User: The target is an RNA polymerase sigma-70 region 4 domain-containing protein, possibly just one domain of it. Where does my 65-residue minibinder sit on it?

Target: MKDKREENKLEGHEQPTEIELKKEYLREYEKAVRQMERSELKMQEIRLNKICPSVIIDGMPHASNHKDLSGYAALIDQEEKRYMEYRYQRIKKCKEITDRIELLEDEDEKDILMYRYIRLMKWEDICMKIGLSWKQAHRIHTRALANF

Starting binder: DEDEDEDEDELLAEFFGLRFLRRNFPLEPIDEAILEIVNSGEPISIDELLEKVKEAFRKYLAEQQ

Predicted structure:
């Protein structure tokens, strides 16, 4: 017979509400964008290190057919693949989420979800753009999530 | 030409998405190619994705001429 404490621990970590699940889904685009951005920066780092000291100091990377050049090529190739995977996921999630947003009937609800979850705007900027108070914008957002 | 070289570098950066992250919602040519793959519904390996993206980039460059 399981202890109440064990059930409470598991419940606290694994029982999101329907609204929380919808928000998590809506944020999958932002997540893919951030992963793509991180991978892009890492590619820039790898390319900068290739130009920099180990090659320049030696004049040539360990002369001859050396594995050091193969090591750099493999590192860049792996990160380019990771970048393209995230870029693919970004487009896939953008399409899936926008298609679902377009099923809503209310144009204000569509706009709020698009601004928040696709254009990734802060609430201050959304409020300024649509000419509504913070409270009004969040009320629309709550309705949009209920109808999503 | 300086202007042409800068335009090509910017275009290449946009094609690979280096500057796309600061724009809300525009589709770049590479993203159009990816969207075509997504719309097809076909599972795709990363190697095949990269090959199709390179093809789209070559086509994009040819159209700029």
């Amino acid at each position: 017979m399981k202890d109440k404490r064990e059930e409470n621990k598991l419940e606290g970590h694994e029982q999101p509400t329907e609204i929380e699940l919808k928000k998590e889904y809506l944020r999958e685009y932002e997540k893919a964008v951030r992963q793509m951005e991180r991978s892009e920066l890492k590619m820039q780092e790898i390319r900068l290190n290739k130009i920099c000291p180990s090659v320049i100091i030696d004049g040539m990377p360990h002369a001859s057919n050396h594995k050091d050049l193969s090591g750099y090529a493999a590192l860049i190739d792996q990160e380019e693949k990771r970048y393209m995977e995230y870029r693919y996921q970004r487009i896939k999630k953008c399409k899936e989420i926008t298609d679902r947003i377009e099923l809503l009937e209310d144009e204000d609800e569509k706009d709020i979800l698009m601004y928040r979850y696709i254009r990734l705007m802060k609430w201050e900027d959304i409020c300024m753009k649509i000419g509504l108070s913070w409270k009004q914008a969040h009320r629309i957002h709550t309705r949009a999530l209920a109808n999503f | 030409d300086e202007d042409e070289d800068e335009d090509e570098d910017e275009l290449l950066a946009e094609f690979f998405g280096l500057r796309f992250l600061r724009r809300n919602f525009p589709l770049e040519p590479i993203d159009e190619a990816i969207l075509e793959i997504v719309n097809s519904g076909e599972p795709i390996s990363i190697d095949e994705l990269l090959e199709k993206v390179k093809e789209a980039f070559r086509k994009y460059l040819a159209e700029q001429q």

Expert: The site is a helical surface where target Met84, Tyr88 and Ile91 form a hydrophobic patch, bordered by positively charged Lys81, Arg87, Arg90, Lys92 and Lys95. The binder covers it with helices 3 and 4. All structures and binding effects here are computed, and confirming them would take experiments. Each mutant is compared with the baseline, the best design so far.

User: What does E51A do?

Expert: Binder Glu51, in helix 4, has no lasting contact with the target. The change is predicted to be tolerated, leaving the baseline as it is. The pose shifts, but alanine makes no steady contact either, which probably explains the indifference.

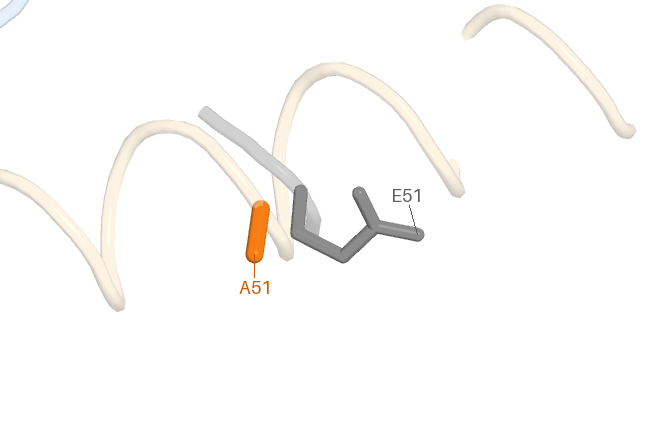
E51A, with no target residue near enough to draw; close-ups show the old side chain in gray, the new in orange and target residues in blue. Each close-up shows one of several predicted models, with close polar atoms joined by dashes; the text counts only contacts that most of the models share.

User: And I46N?

Expert: Binder Ile46, in helix 4, rests against target Lys81, Met84 and Glu85. This mutant is predicted to bind worse. No reliable pose emerges, but a polar amide plausibly suits methionine and the neighbouring carbon chains poorly.

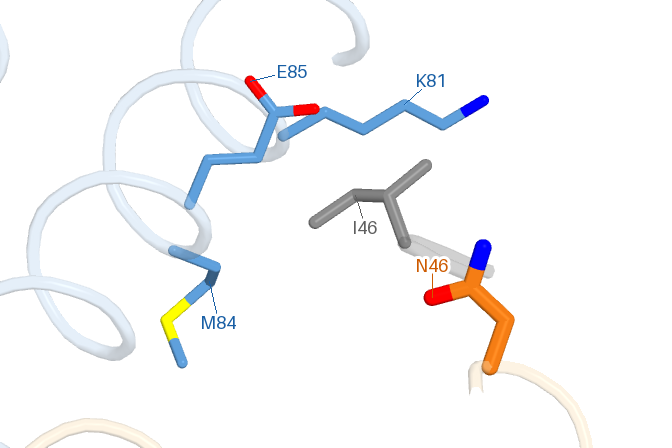
I46N laid onto the baseline pose, beside target Lys81, Met84 and Glu85.

User: What about I44R?

Expert: Ile44, in a binder loop, touches target Tyr88. The predicted effect is neutral, so the baseline stays. Arginine finds no steady partner, but in a shifted pose binder Pro43 meets Tyr88 and binder Glu42 forms a salt bridge with target Lys92, perhaps compensating.

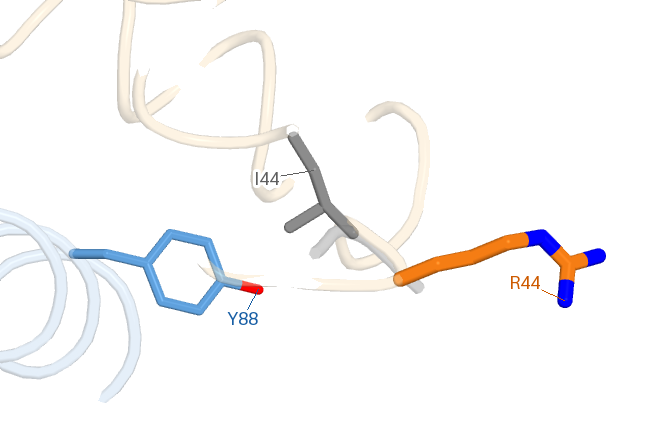
I44R beside target Tyr88.

User: How does N39E fare?

Expert: Binder Asn39, in helix 3, lies against target Lys95. Glutamate is predicted to be tolerated, without displacing the baseline. The pose shifts and Glu39 has no steady target contact, so a nearby opposite charge does not guarantee a salt bridge.

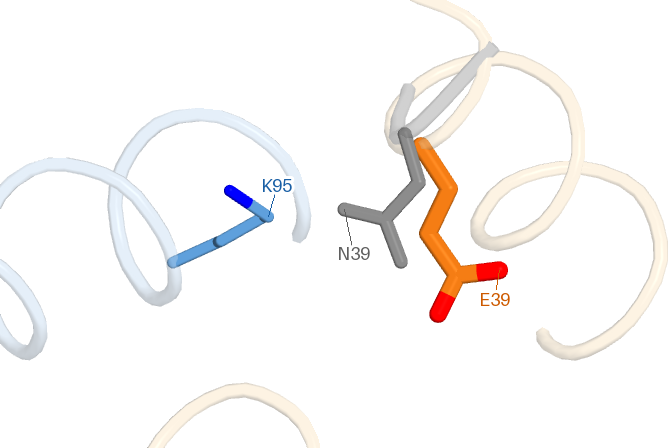
N39E near target Lys95.

User: What happens with I34E?

Expert: Binder Ile34, in helix 3, nestles among target Arg87, Tyr88 and Ile91. The change is predicted to destabilize the complex. The new contacts are uncertain, but burying a carboxylate here probably costs more than nearby arginines can repay.

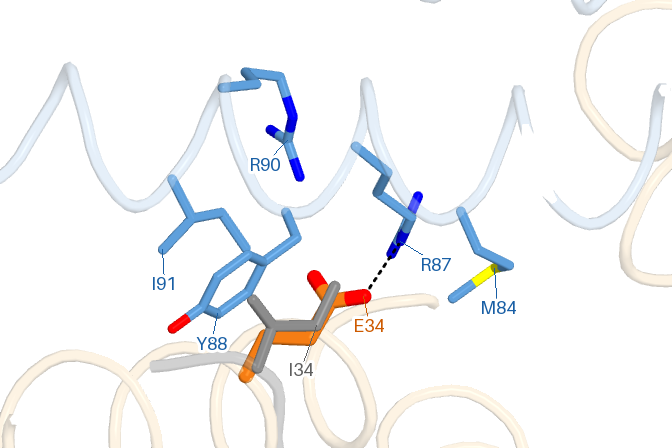
I34E among target Met84, Arg87, Tyr88, Arg90 and Ile91.

User: And V38G?

Expert: Binder Val38, in helix 3, contacts target Tyr88 and Lys92. Glycine is predicted to be damaging. The binder cannot be placed reliably; losing the side chain likely removes packing, and glycine may also loosen the helix.

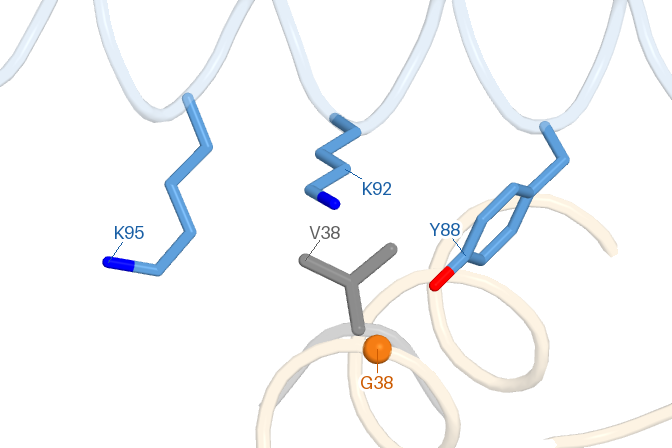
V38G with target Tyr88, Lys92 and Lys95.

User: What does I30D do?

Expert: Binder Ile30, in helix 3, leans on target Met84 and Arg87. Worse binding is predicted. With no dependable pose, the reason is an inference: short, charged aspartate makes a poor neighbour for methionine, even with arginine close by.

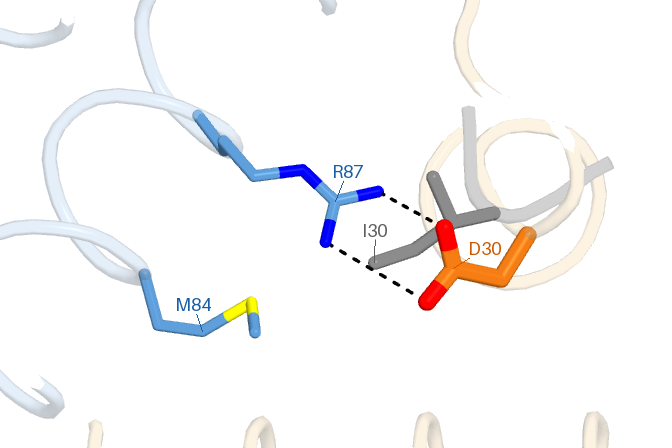
I30D beside target Met84 and Arg87.

User: How about V38F?

Expert: This replaces the binder valine touching target Tyr88 and Lys92 with an aromatic residue. It is predicted to destabilize the complex. The ring's placement is uncertain, but since glycine also fares worse, the position may need a side chain of closely matched size.

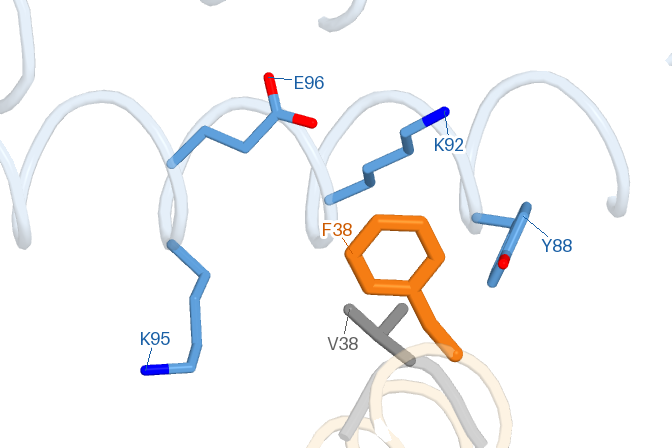
V38F with target Tyr88, Lys92, Lys95 and Glu96.

User: And V53R?

Expert: Binder Val53, in helix 4, sits against target Met84. Arginine is predicted to be damaging. The pose is unresolved, though a long, charged side chain probably disrupts this nonpolar contact.

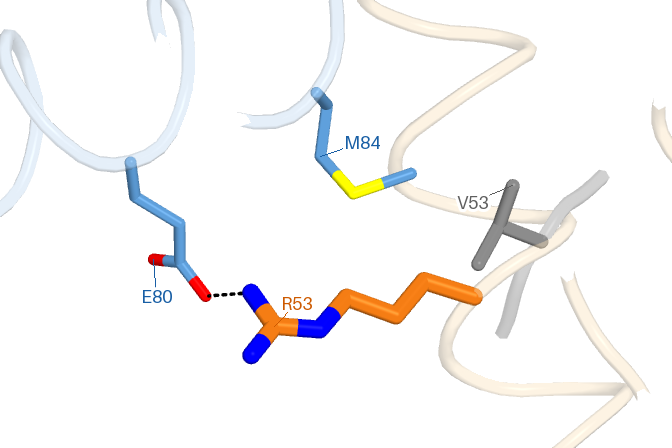
V53R near target Glu80 and Met84.

User: What about N39H?

Expert: Binder Asn39, next to target Lys95, becomes histidine. Predicted binding is about the same, and the starting design remains the baseline. The pose is too uncertain for contacts to explain this, though the similar result with glutamate suggests a permissive position.

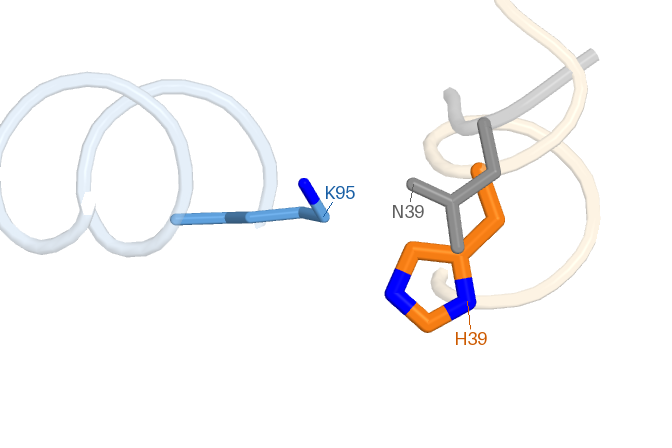
N39H beside target Lys95.

User: How does I46H fare?

Expert: Histidine replaces the binder isoleucine lying across target Lys81, Met84 and Glu85. The mutant is predicted to bind worse. Its contacts cannot be assigned, but histidine, like asparagine, may be too polar or differently shaped to stand in for isoleucine.

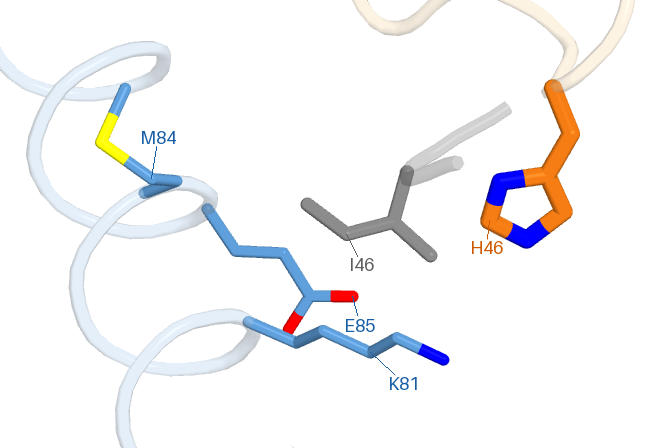
I46H laid onto the baseline pose, with target Lys81, Met84 and Glu85.

User: What happens with L27S?

Expert: Binder Leu27, in helix 3, has no steady target partner. Serine is predicted to be advantageous, and this mutant becomes the baseline. In a shifted pose, Ser27 hydrogen-bonds to target Arg87 through both backbone and side chain. A small hydroxyl-bearing residue likely suits the arginine, offering an acceptor that leucine's side chain lacks.

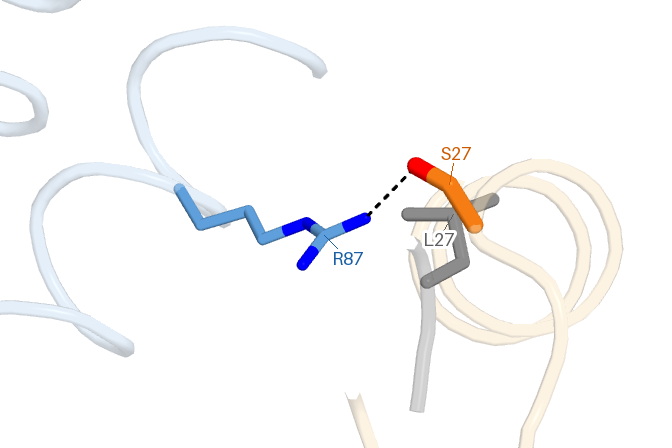
L27S beside target Arg87, with the earlier binder laid onto the new pose.

User: And L49V?

Expert: Binder Leu49, in helix 4, spans target Met84 and Tyr88. Against the L27S baseline, valine is predicted to destabilize the complex. It keeps Tyr88 but loses Met84, probably because it is too short to reach both.

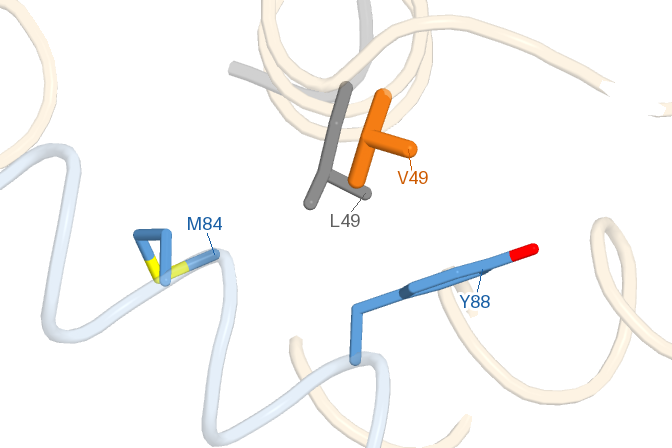
L49V with target Met84 and Tyr88.

User: What does V38L do?

Expert: It lengthens the binder side chain facing target Tyr88 and Lys92. The change is predicted to be severely damaging. No trustworthy pose results, but alongside glycine and phenylalanine, it suggests that valine's compact shape matters beyond its hydrophobicity.

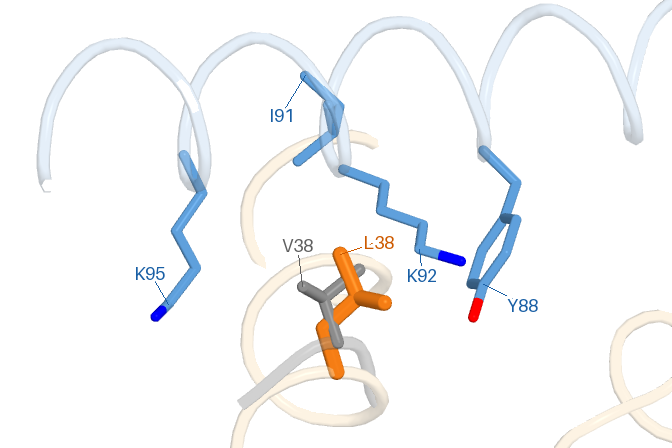
V38L among target Tyr88, Ile91, Lys92 and Lys95.

User: How about D7S?

Expert: Binder Asp7, in helix 1, makes no persistent target contact. Serine is predicted to be tolerated and is not carried forward. It stays unengaged too, but the pose shifts: binder Phe16 meets target Met43 and Tyr83, and binder Arg19 pairs with target Glu40. Meanwhile, binder Ser27 loses its backbone hydrogen bond to target Arg87, so gains and loss may cancel.

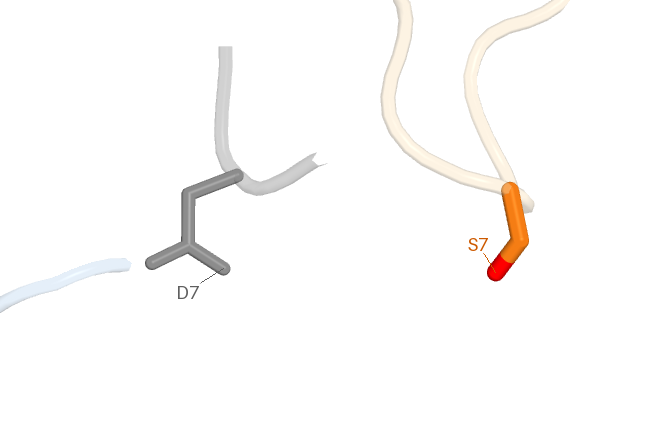
D7S with the earlier binder laid onto the new pose and no target residue near enough to draw.

User: And V53I?

Expert: This adds a carbon to the binder valine resting on target Met84. The mutant is predicted to bind far better and becomes the baseline, retaining L27S. Ile53 still touches Met84, but the pose shifts. In binder helix 2, Leu18 reaches target Lys81, while Arg22 contacts target Met43 and forms a salt bridge with target Glu80. Binder Ile46 and Asp47 let go of Lys81, and binder Leu49 leaves Met84. Fuller nonpolar packing may favor a seating that brings helix 2 into play.

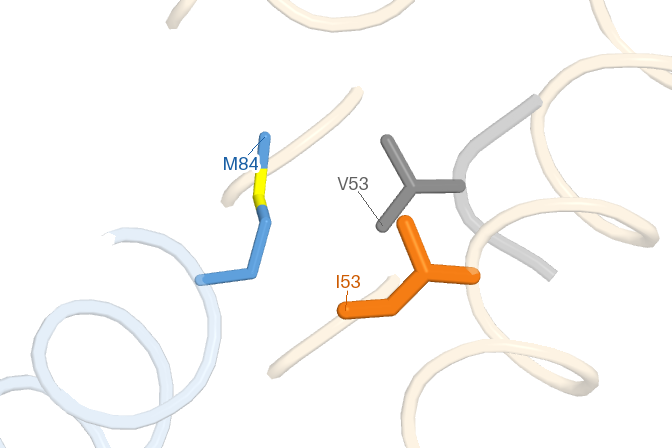
V53I beside target Met84.

User: What about I30L?

Expert: Binder Ile30, against target Met84 and Arg87, becomes its isomer. Leucine is predicted to stabilize the complex and joins the baseline. It contacts only Arg87, so the contacts do not explain the gain. Unlike aspartate, it stays hydrophobic, and its greater helix propensity than isoleucine may help.

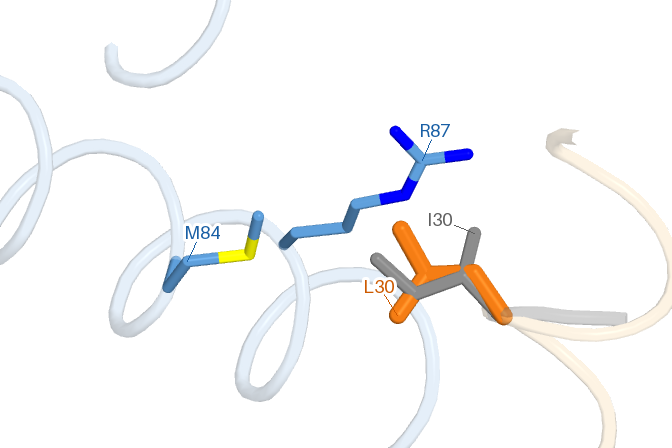
I30L with target Met84 and Arg87.

User: Which design comes out best, and what does this target want?

Expert: The best carries L27S, V53I and I30L, and is predicted to bind far better than the start, with a confidently modelled interface.

Final binder: DEDEDEDEDELLAEFFGLRFLRRNFPSEPLDEAILEIVNSGEPISIDELLEKIKEAFRKYLAEQQ

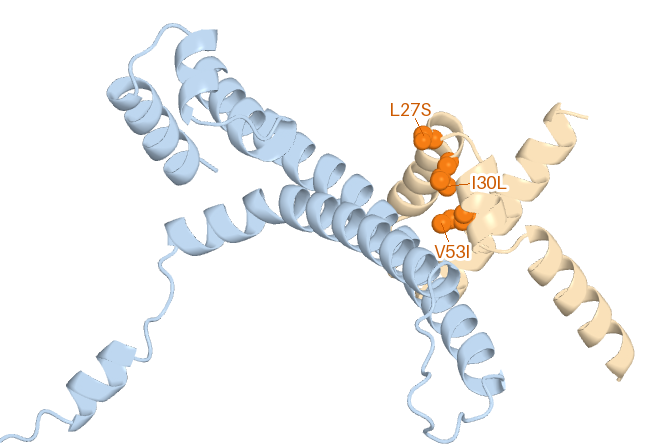
The final complex, with the target pale blue, the binder pale orange and side chains that differ from the start as orange spheres.

The predictions favor a hydrophobic binder face fitted closely to the target's patch. In helix 3, binder Leu30, Ile34, Leu35 and Val38 cover target Arg87, Tyr88, Ile91 and Lys92. In helix 4, binder Ile46, Leu49, Leu50 and Ile53 cover target Lys81, Met84, Glu85 and Tyr88. Shape matters: among the residues tried, the preference is leucine at 30 and 49, valine at 38 and isoleucine at 53.

Around that face, they favor polar partners for the target's charges. Binder Ser27 hydrogen-bonds to target Arg87, binder Asp31 pairs with target Arg87 and Arg90, and binder Arg22 with target Glu80, although no mutant tests those salt bridges directly. Binder positions 7, 39, 44 and 51 tolerate the changes tried.

The predictions argue against charged residues at binder positions 30, 34 and 53, polar ones at 46, shortening Leu49, and either shrinking or enlarging Val38.